# Designing a minibinder against a DUF1934 protein

How does a small protein grip a β-sheet whose surface mixes greasy and polar side chains? That is the problem posed by this site on a DUF1934 domain-containing protein from an Oscillospiraceae bacterium. Isoleucines lie among threonines and asparagines, with loops and charged groups around them. Covering hydrocarbon is generally favorable, but any polar group buried along with it needs a partner to replace water.

Target sequence: MAADETVYAEGKDIVIGEIMDLCDGYTCAVIEGRGENGEAEPLSITDKTKTKTFINNISDKNGNFICTLQVVVKGMYSPTDRTSEITSLNYTYSEIDSSLISISDNISGNTAVLRLYYLGKYIGNFNYRISYNGNIEQS

Starting minibinder, 66 residues long: MKLKFVAIIKLADNEALVIYQDEKTGKIIGKVYVFDYNDDGDEIAIEKKMPEEEAKKNLEEYRKKQ

Structure prediction before any mutation:
Amino acid sequence: MAADETVYAEGKDIVIGEIMDLCDGYTCAVIEGRGENGEAEPLSITDKTKTKTFINNISDKNGNFICTLQVVVKGMYSPTDRTSEITSLNYTYSEIDSSLISISDNISGNTAVLRLYYLGKYIGNFNYRISYNGNIEQS
Amino acid sequence: MKLKFVAIIKLADNEALVIYQDEKTGKIIGKVYVFDYNDDGDEIAIEKKMPEEEAKKNLEEYRKKQ
Repeated sequence: MAADETVYAEGKDIVIGEIMDLCDGYTCAVIEGRGENGEAEPLSITDKTKTKTFINNISDKNGNFICTLQVVVKGMYSPTDRTSEITSLNYTYSEIDSSLISISDNISGNTAVLRLYYLGKYIGNFNYRISYNGNIEQS
Repeated sequence: MKLKFVAIIKLADNEALVIYQDEKTGKIIGKVYVFDYNDDGDEIAIEKKMPEEEAKKNLEEYRKKQ
């Protein structure tokens, strides 16, 4: 067995984004947007906003593609006041078998969670956070 | 239709290609996400379809670099 070449081939499918593990062997290949403010000029501290897009390509434990879940997170932040909050979570799922997907969400202060169900079964969640510096992260 | 996830390839700072393969036919399916901003300055993702032959070339080229 050509173990070194075989090992390289296995697990070397080209993934530039991050792979997240969900429940029961489901996985998510993540493509992150830039997360920069598109506004031309900074506004007052209370008006600072940030958006960031996450493209989540969800597969089952055998690598079968389930759907694409696009999430746009918007928040407000103030480095001076050391405050932040998520103000909206907008999400869509791909047309491929997406009718079998359901989602619940909750926003609390500077965090949010999306809970994902496939065929009625909970398969995982996505957690979002915005820092007072305007950094938006998914985990 | 059964699709297998194959790869994510960064095409540019604001562009990524996702490649799937149809398990039954072997056809390569490429989808490009372009990150841009709307008139309000909010980030959006624009989804575009990449022709199969172009997706294959990108996949082959990337694999040669690895």

The structures and binding outcomes here are all computed predictions, with no measurements behind them.

The starting binder meets the target mainly through four strands. In strand 1, L3 and K4 engage the target loop from N62 to F65, and I8 rests on target A29 and I31. Strands 2 and 3 supply the aromatic residues Y20, Y33 and F35. In strand 4, D42 pairs with target K74, and E43 hydrogen-bonds to target T53 and nearby backbone. Every substitution below is made in the binder and judged against the best design so far.

## 1. D13Q

D13Q leaves predicted binding about the same. This loop residue only grazes target R34, whether it is aspartate or glutamine, so the negative charge appears to contribute little. A backbone hydrogen bond from binder G41 to target G38 disappears without evident cost. The starting design stays.

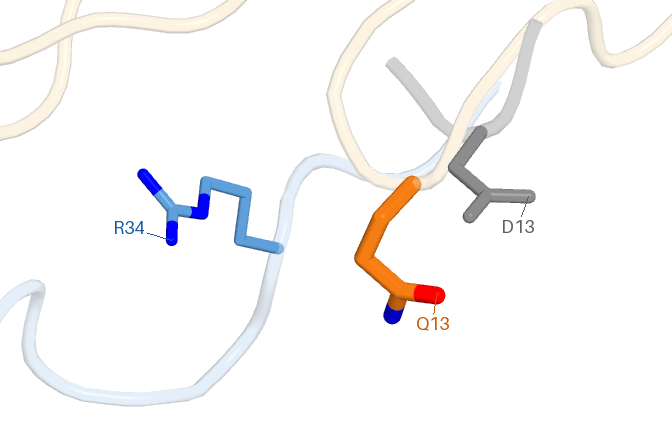
D13Q near target R34, with the old side chain in gray, the new one in orange and target residues in blue. The close-ups each come from a single predicted structure, whose polar contacts are dashed; the text follows the consensus of the predictions, so the two can differ.

## 2. K2S

With K2S, predicted binding is essentially unchanged. The lysine sits just before strand 1 and makes only marginal contact with target N64, as does the much shorter serine. Binder K4 gains contact with target G63, and the G41 backbone bond again drops out. The substitution is not kept.

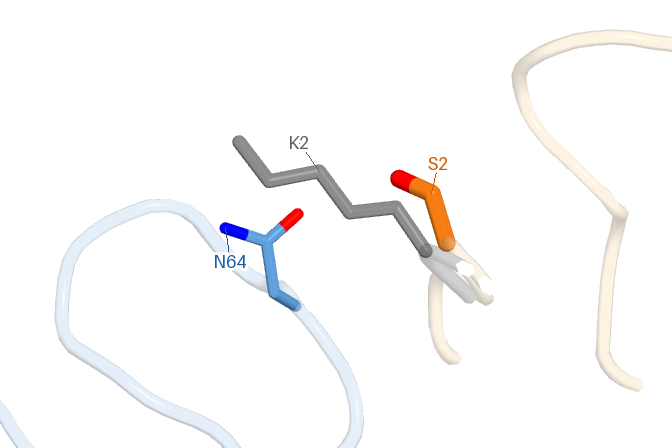
K2S beside target N64.

## 3. V18H

Predicted binding is much weaker with V18H. Valine, in strand 2, lies at the edge of contact with target I31 and N57. Histidine presses against both and hydrogen-bonds to N57, while elsewhere binder Y37 gains a bond to the backbone of target E36 and G41 loses its own.

Added contacts need not help. A plausible reading is that fitting a larger, polar ring beside an isoleucine costs more, in crowding or lost hydration, than the hydrogen bond repays. Valine remains.

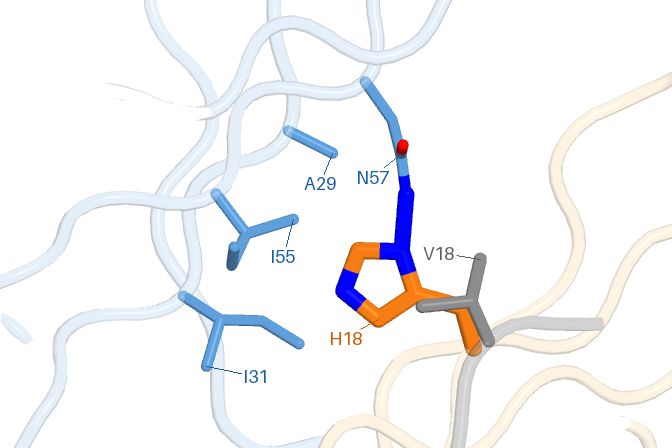
V18H among target A29, I31, I55 and N57.

## 4. D13N

D13N makes no appreciable difference to predicted binding. Asparagine keeps the shape of aspartate without its charge, and it brushes target R34 just as lightly. Binder Y37 picks up contacts with target E36 and N37, to no clear benefit, and the variant is set aside.

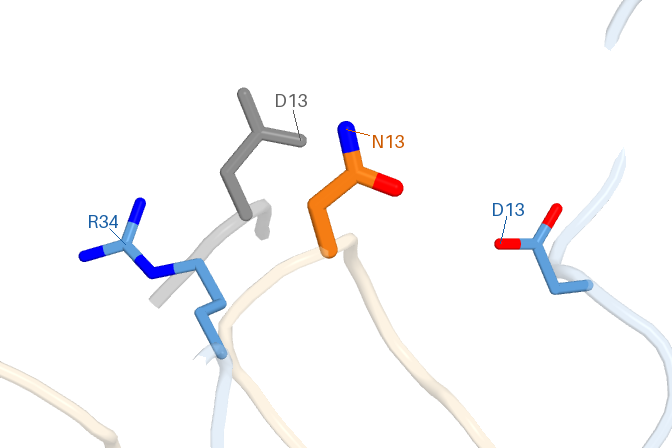
Binder D13N with the target's D13 and R34.

## 5. D13E

Predicted binding holds level with D13E. Glutamate offers the same charge on a longer arm, yet it forms no salt bridge with target R34. In this pose, neither charge nor length seems to matter much at binder position 13, and aspartate stays.

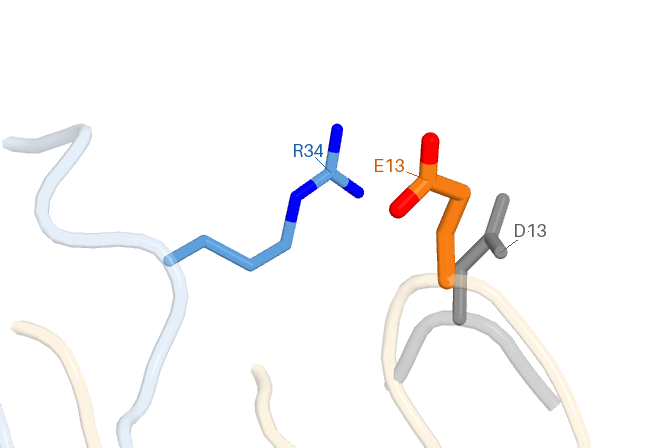
D13E next to target R34.

## 6. D42E

The D42E variant is predicted to bind about as well as the starting design. Either acid in this strand 4 position lies against target T51 and forms a salt bridge with target K74. The flexible lysine can presumably accommodate the extra methylene. The change is not adopted.

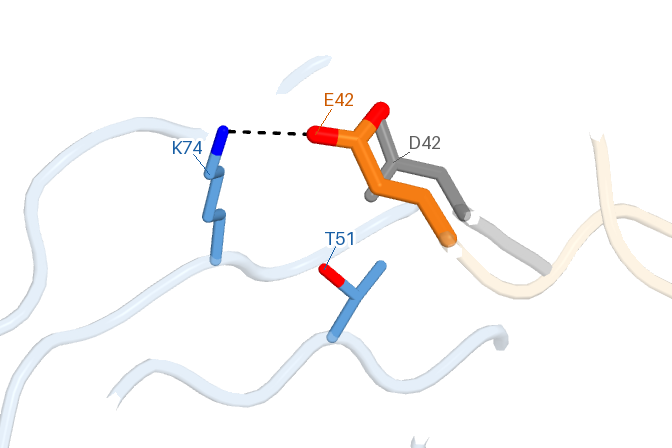
D42E with target T51 and K74.

## 7. L3Q

L3Q weakens predicted binding. Leucine in strand 1 holds target F65 through both a backbone hydrogen bond and nonpolar packing. Glutamine preserves the bond but gives up the packing, which suggests that a hydrocarbon side chain against the aromatic ring is worth having in its own right. Leucine is retained.

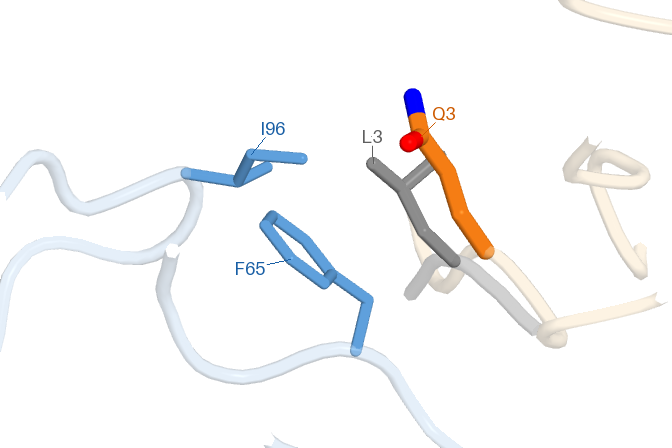
L3Q alongside target F65 and I96.

## 8. Y33L

Predicted binding becomes weaker with Y33L. Like tyrosine, leucine at this strand 3 position contacts target I55, but the binder shifts on the target. Hydrogen bonds along strand 4 rearrange, and the side chain of binder E43 loses its bond to target T53. The smaller residue may support the original fit less well. The starting design is still the best so far.

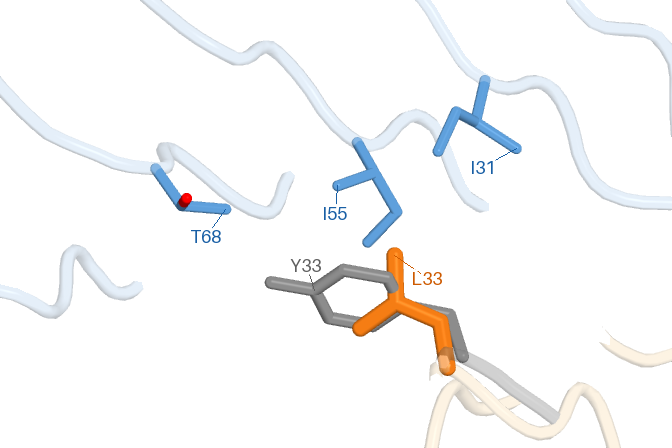
Y33L facing target I31, I55 and T68.

## 9. Y33W

Predicted binding becomes stronger with Y33W. Tryptophan keeps the contact with target I55 and extends to T68. Threonine has a methyl group as well as a hydroxyl, so the broad indole probably gains by covering more nonpolar surface on the sheet. Elsewhere, binder Y37 meets target N37 and the G41 backbone bond is lost. Y33W is carried forward.

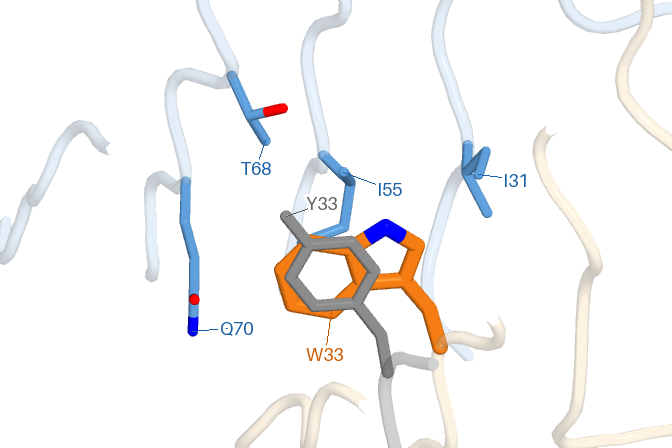
Y33W facing target I31, I55, T68 and Q70.

## 10. K65R

Added to the W33 design, K65R has no notable effect on predicted binding. The lysine, near the end of the binder's helix, scarcely reaches target G11, and arginine makes no consistent contact at all. An exchange of positive side chains this peripheral has little to act on, and lysine stays.

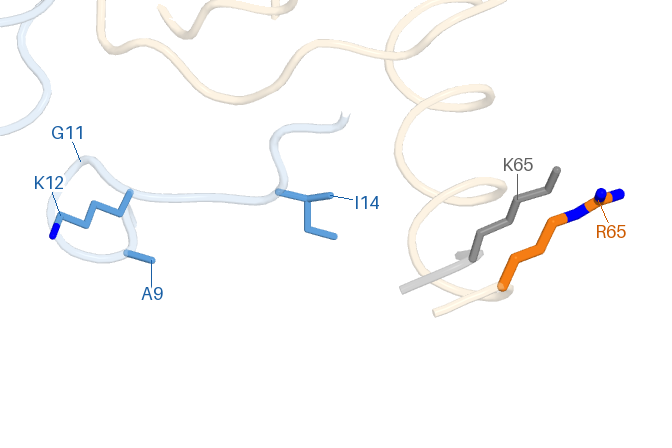
K65R with target A9, G11, K12 and I14.

## 11. I8M

I8M strengthens predicted binding. Isoleucine in strand 1 sits against target A29 and I31, and methionine keeps both while also reaching I16 and N57. Its longer, unbranched chain likely follows this largely nonpolar surface more closely.

The pose also moves. Binder D13 now contacts the target's D13 and forms a backbone hydrogen bond with target I14, while binder F35 trades target E32 for I14. The gain may therefore come partly from the new seating. M8 joins W33 in the best design so far.

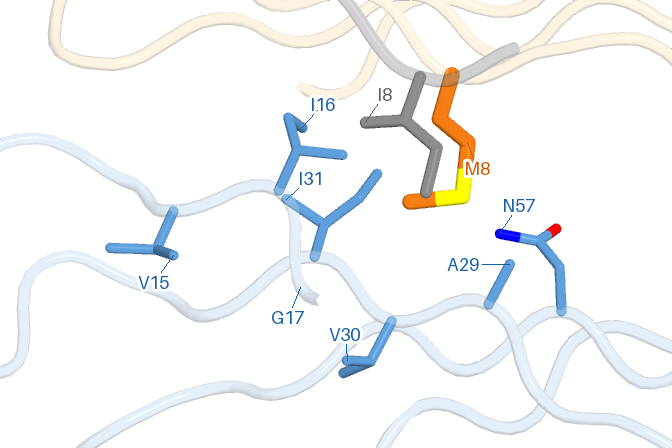
I8M among target V15, I16, G17, A29, V30, I31 and N57.

## 12. K4E

K4E makes predicted binding far weaker. Lysine in strand 1 lies along target N64 and hydrogen-bonds to it and to the backbone of N62. Glutamate only skims that loop. The pose shifts, and binder K10 loses its contact with target I14 and its salt bridge to target D13.

A backbone carbonyl needs a hydrogen-bond donor, which lysine supplies and a carboxylate cannot. That is a likely cause, although this variant cannot separate it from the reversal of charge. Lysine is kept.

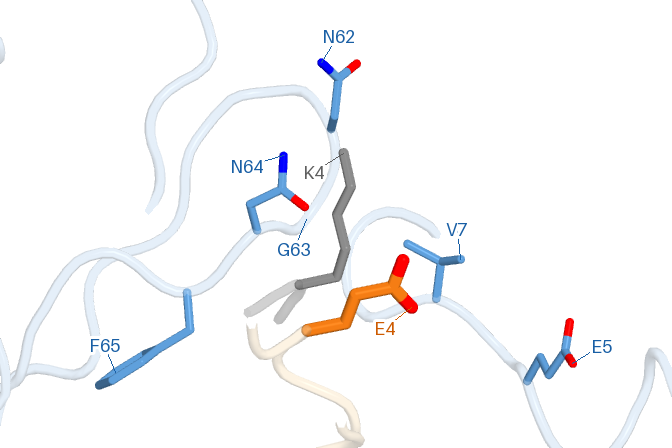
K4E with target E5, V7, N62, G63, N64 and F65.

## 13. I44Q

Little changes in predicted binding with I44Q. Although it directly follows the well-connected E43 in strand 4, this residue makes only glancing contact with target T53 in either form. That probably explains why a polar replacement is tolerated here but not at binder L3. The substitution is left out.

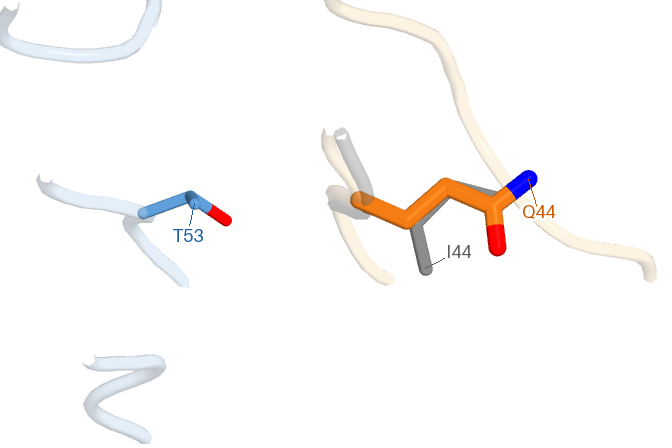
I44Q near target T53.

## 14. W33N

W33N gives weaker predicted binding. Asparagine still touches target I55 but falls short of T68, and hydrogen bonds from binder G41 to target G38 and from binder E43 to target T53 are lost. The result fits the idea that position 33 benefits from a wide side chain spanning the sheet. Tryptophan remains.

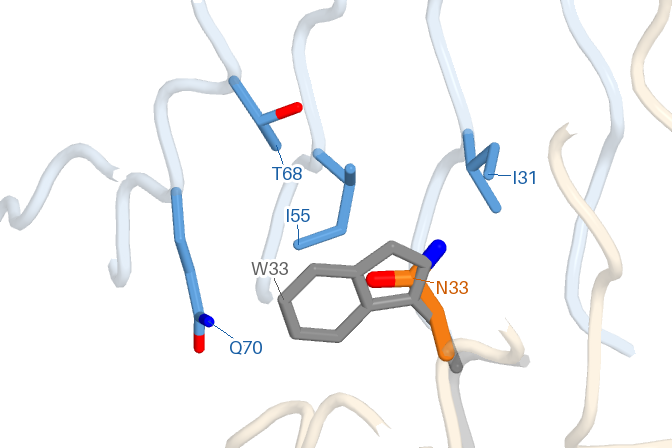
W33N opposite target I31, I55, T68 and Q70.

## 15. G41H

With G41H, predicted binding is neither clearly stronger nor weaker. Glycine in strand 4 makes its backbone hydrogen bond to target G38, whereas histidine lacks it and just brushes target T51. This bond has come and gone across the variants, so it appears dispensable. Binder E43 also loses a hydrogen bond to target T53 while gaining contact with R34. Glycine stays.

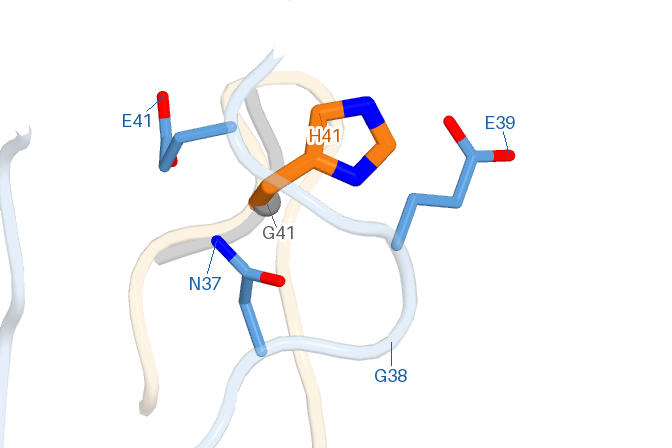
G41H beside target N37, G38, E39 and E41.

## 16. W33F

Predicted binding is far weaker with W33F. Phenylalanine holds on to target I55 but loses T68, so an aromatic ring alone is evidently not enough. The contacts do not explain why it fares even worse than asparagine, which also misses T68. Tryptophan is retained.

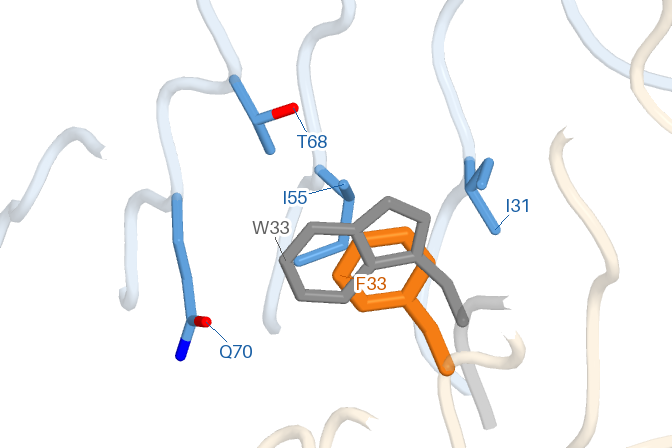
W33F opposite target I31, I55, T68 and Q70.

## What this target wants from a binder

The best design overall is I8M+Y33W, with predicted binding much stronger than that of the start and a confidently modelled interface.

Final sequence: MKLKFVAMIKLADNEALVIYQDEKTGKIIGKVWVFDYNDDGDEIAIEKKMPEEEAKKNLEEYRKKQ

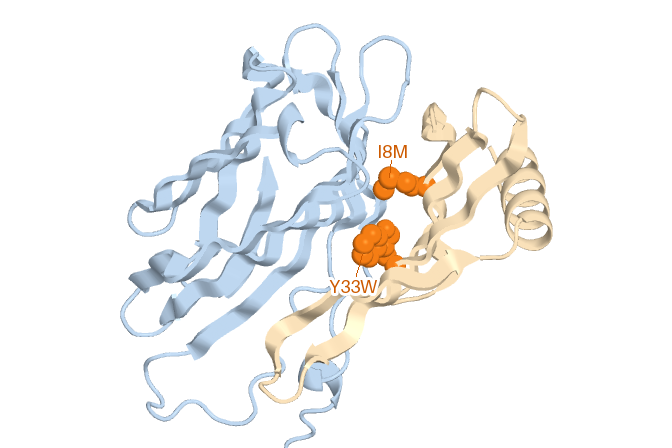
The final complex, with the target in pale blue, the binder in pale orange and the substituted side chains M8 and W33 as orange spheres.

The predictions favor broad coverage of the target's sheet. At binder position 8, flexible methionine spans target I16, A29, I31 and N57. At position 33, tryptophan is preferred, and it alone among the residues tried lies against both target I55 and T68. Binder F5, A16, Y20 and F35 complete this surface in the model, though none was varied.

Around that center, the predictions favor a nonpolar side chain at binder position 3 against target F65, and a hydrogen-bond donor such as lysine at position 4 for target N62 and N64. Either acid at position 42 pairs with target K74. Binder E43 and K10 make further polar contacts, but their importance was not tested directly. Positions 2, 13, 41, 44 and 65 tolerate the substitutions tried without gaining from them, although position 13 was varied only before I8M brought it closer to the target.

For strong predicted binding, avoid an acid at position 4, a polar replacement for L3, a bulky polar ring at position 18, and smaller substitutes for tryptophan at position 33.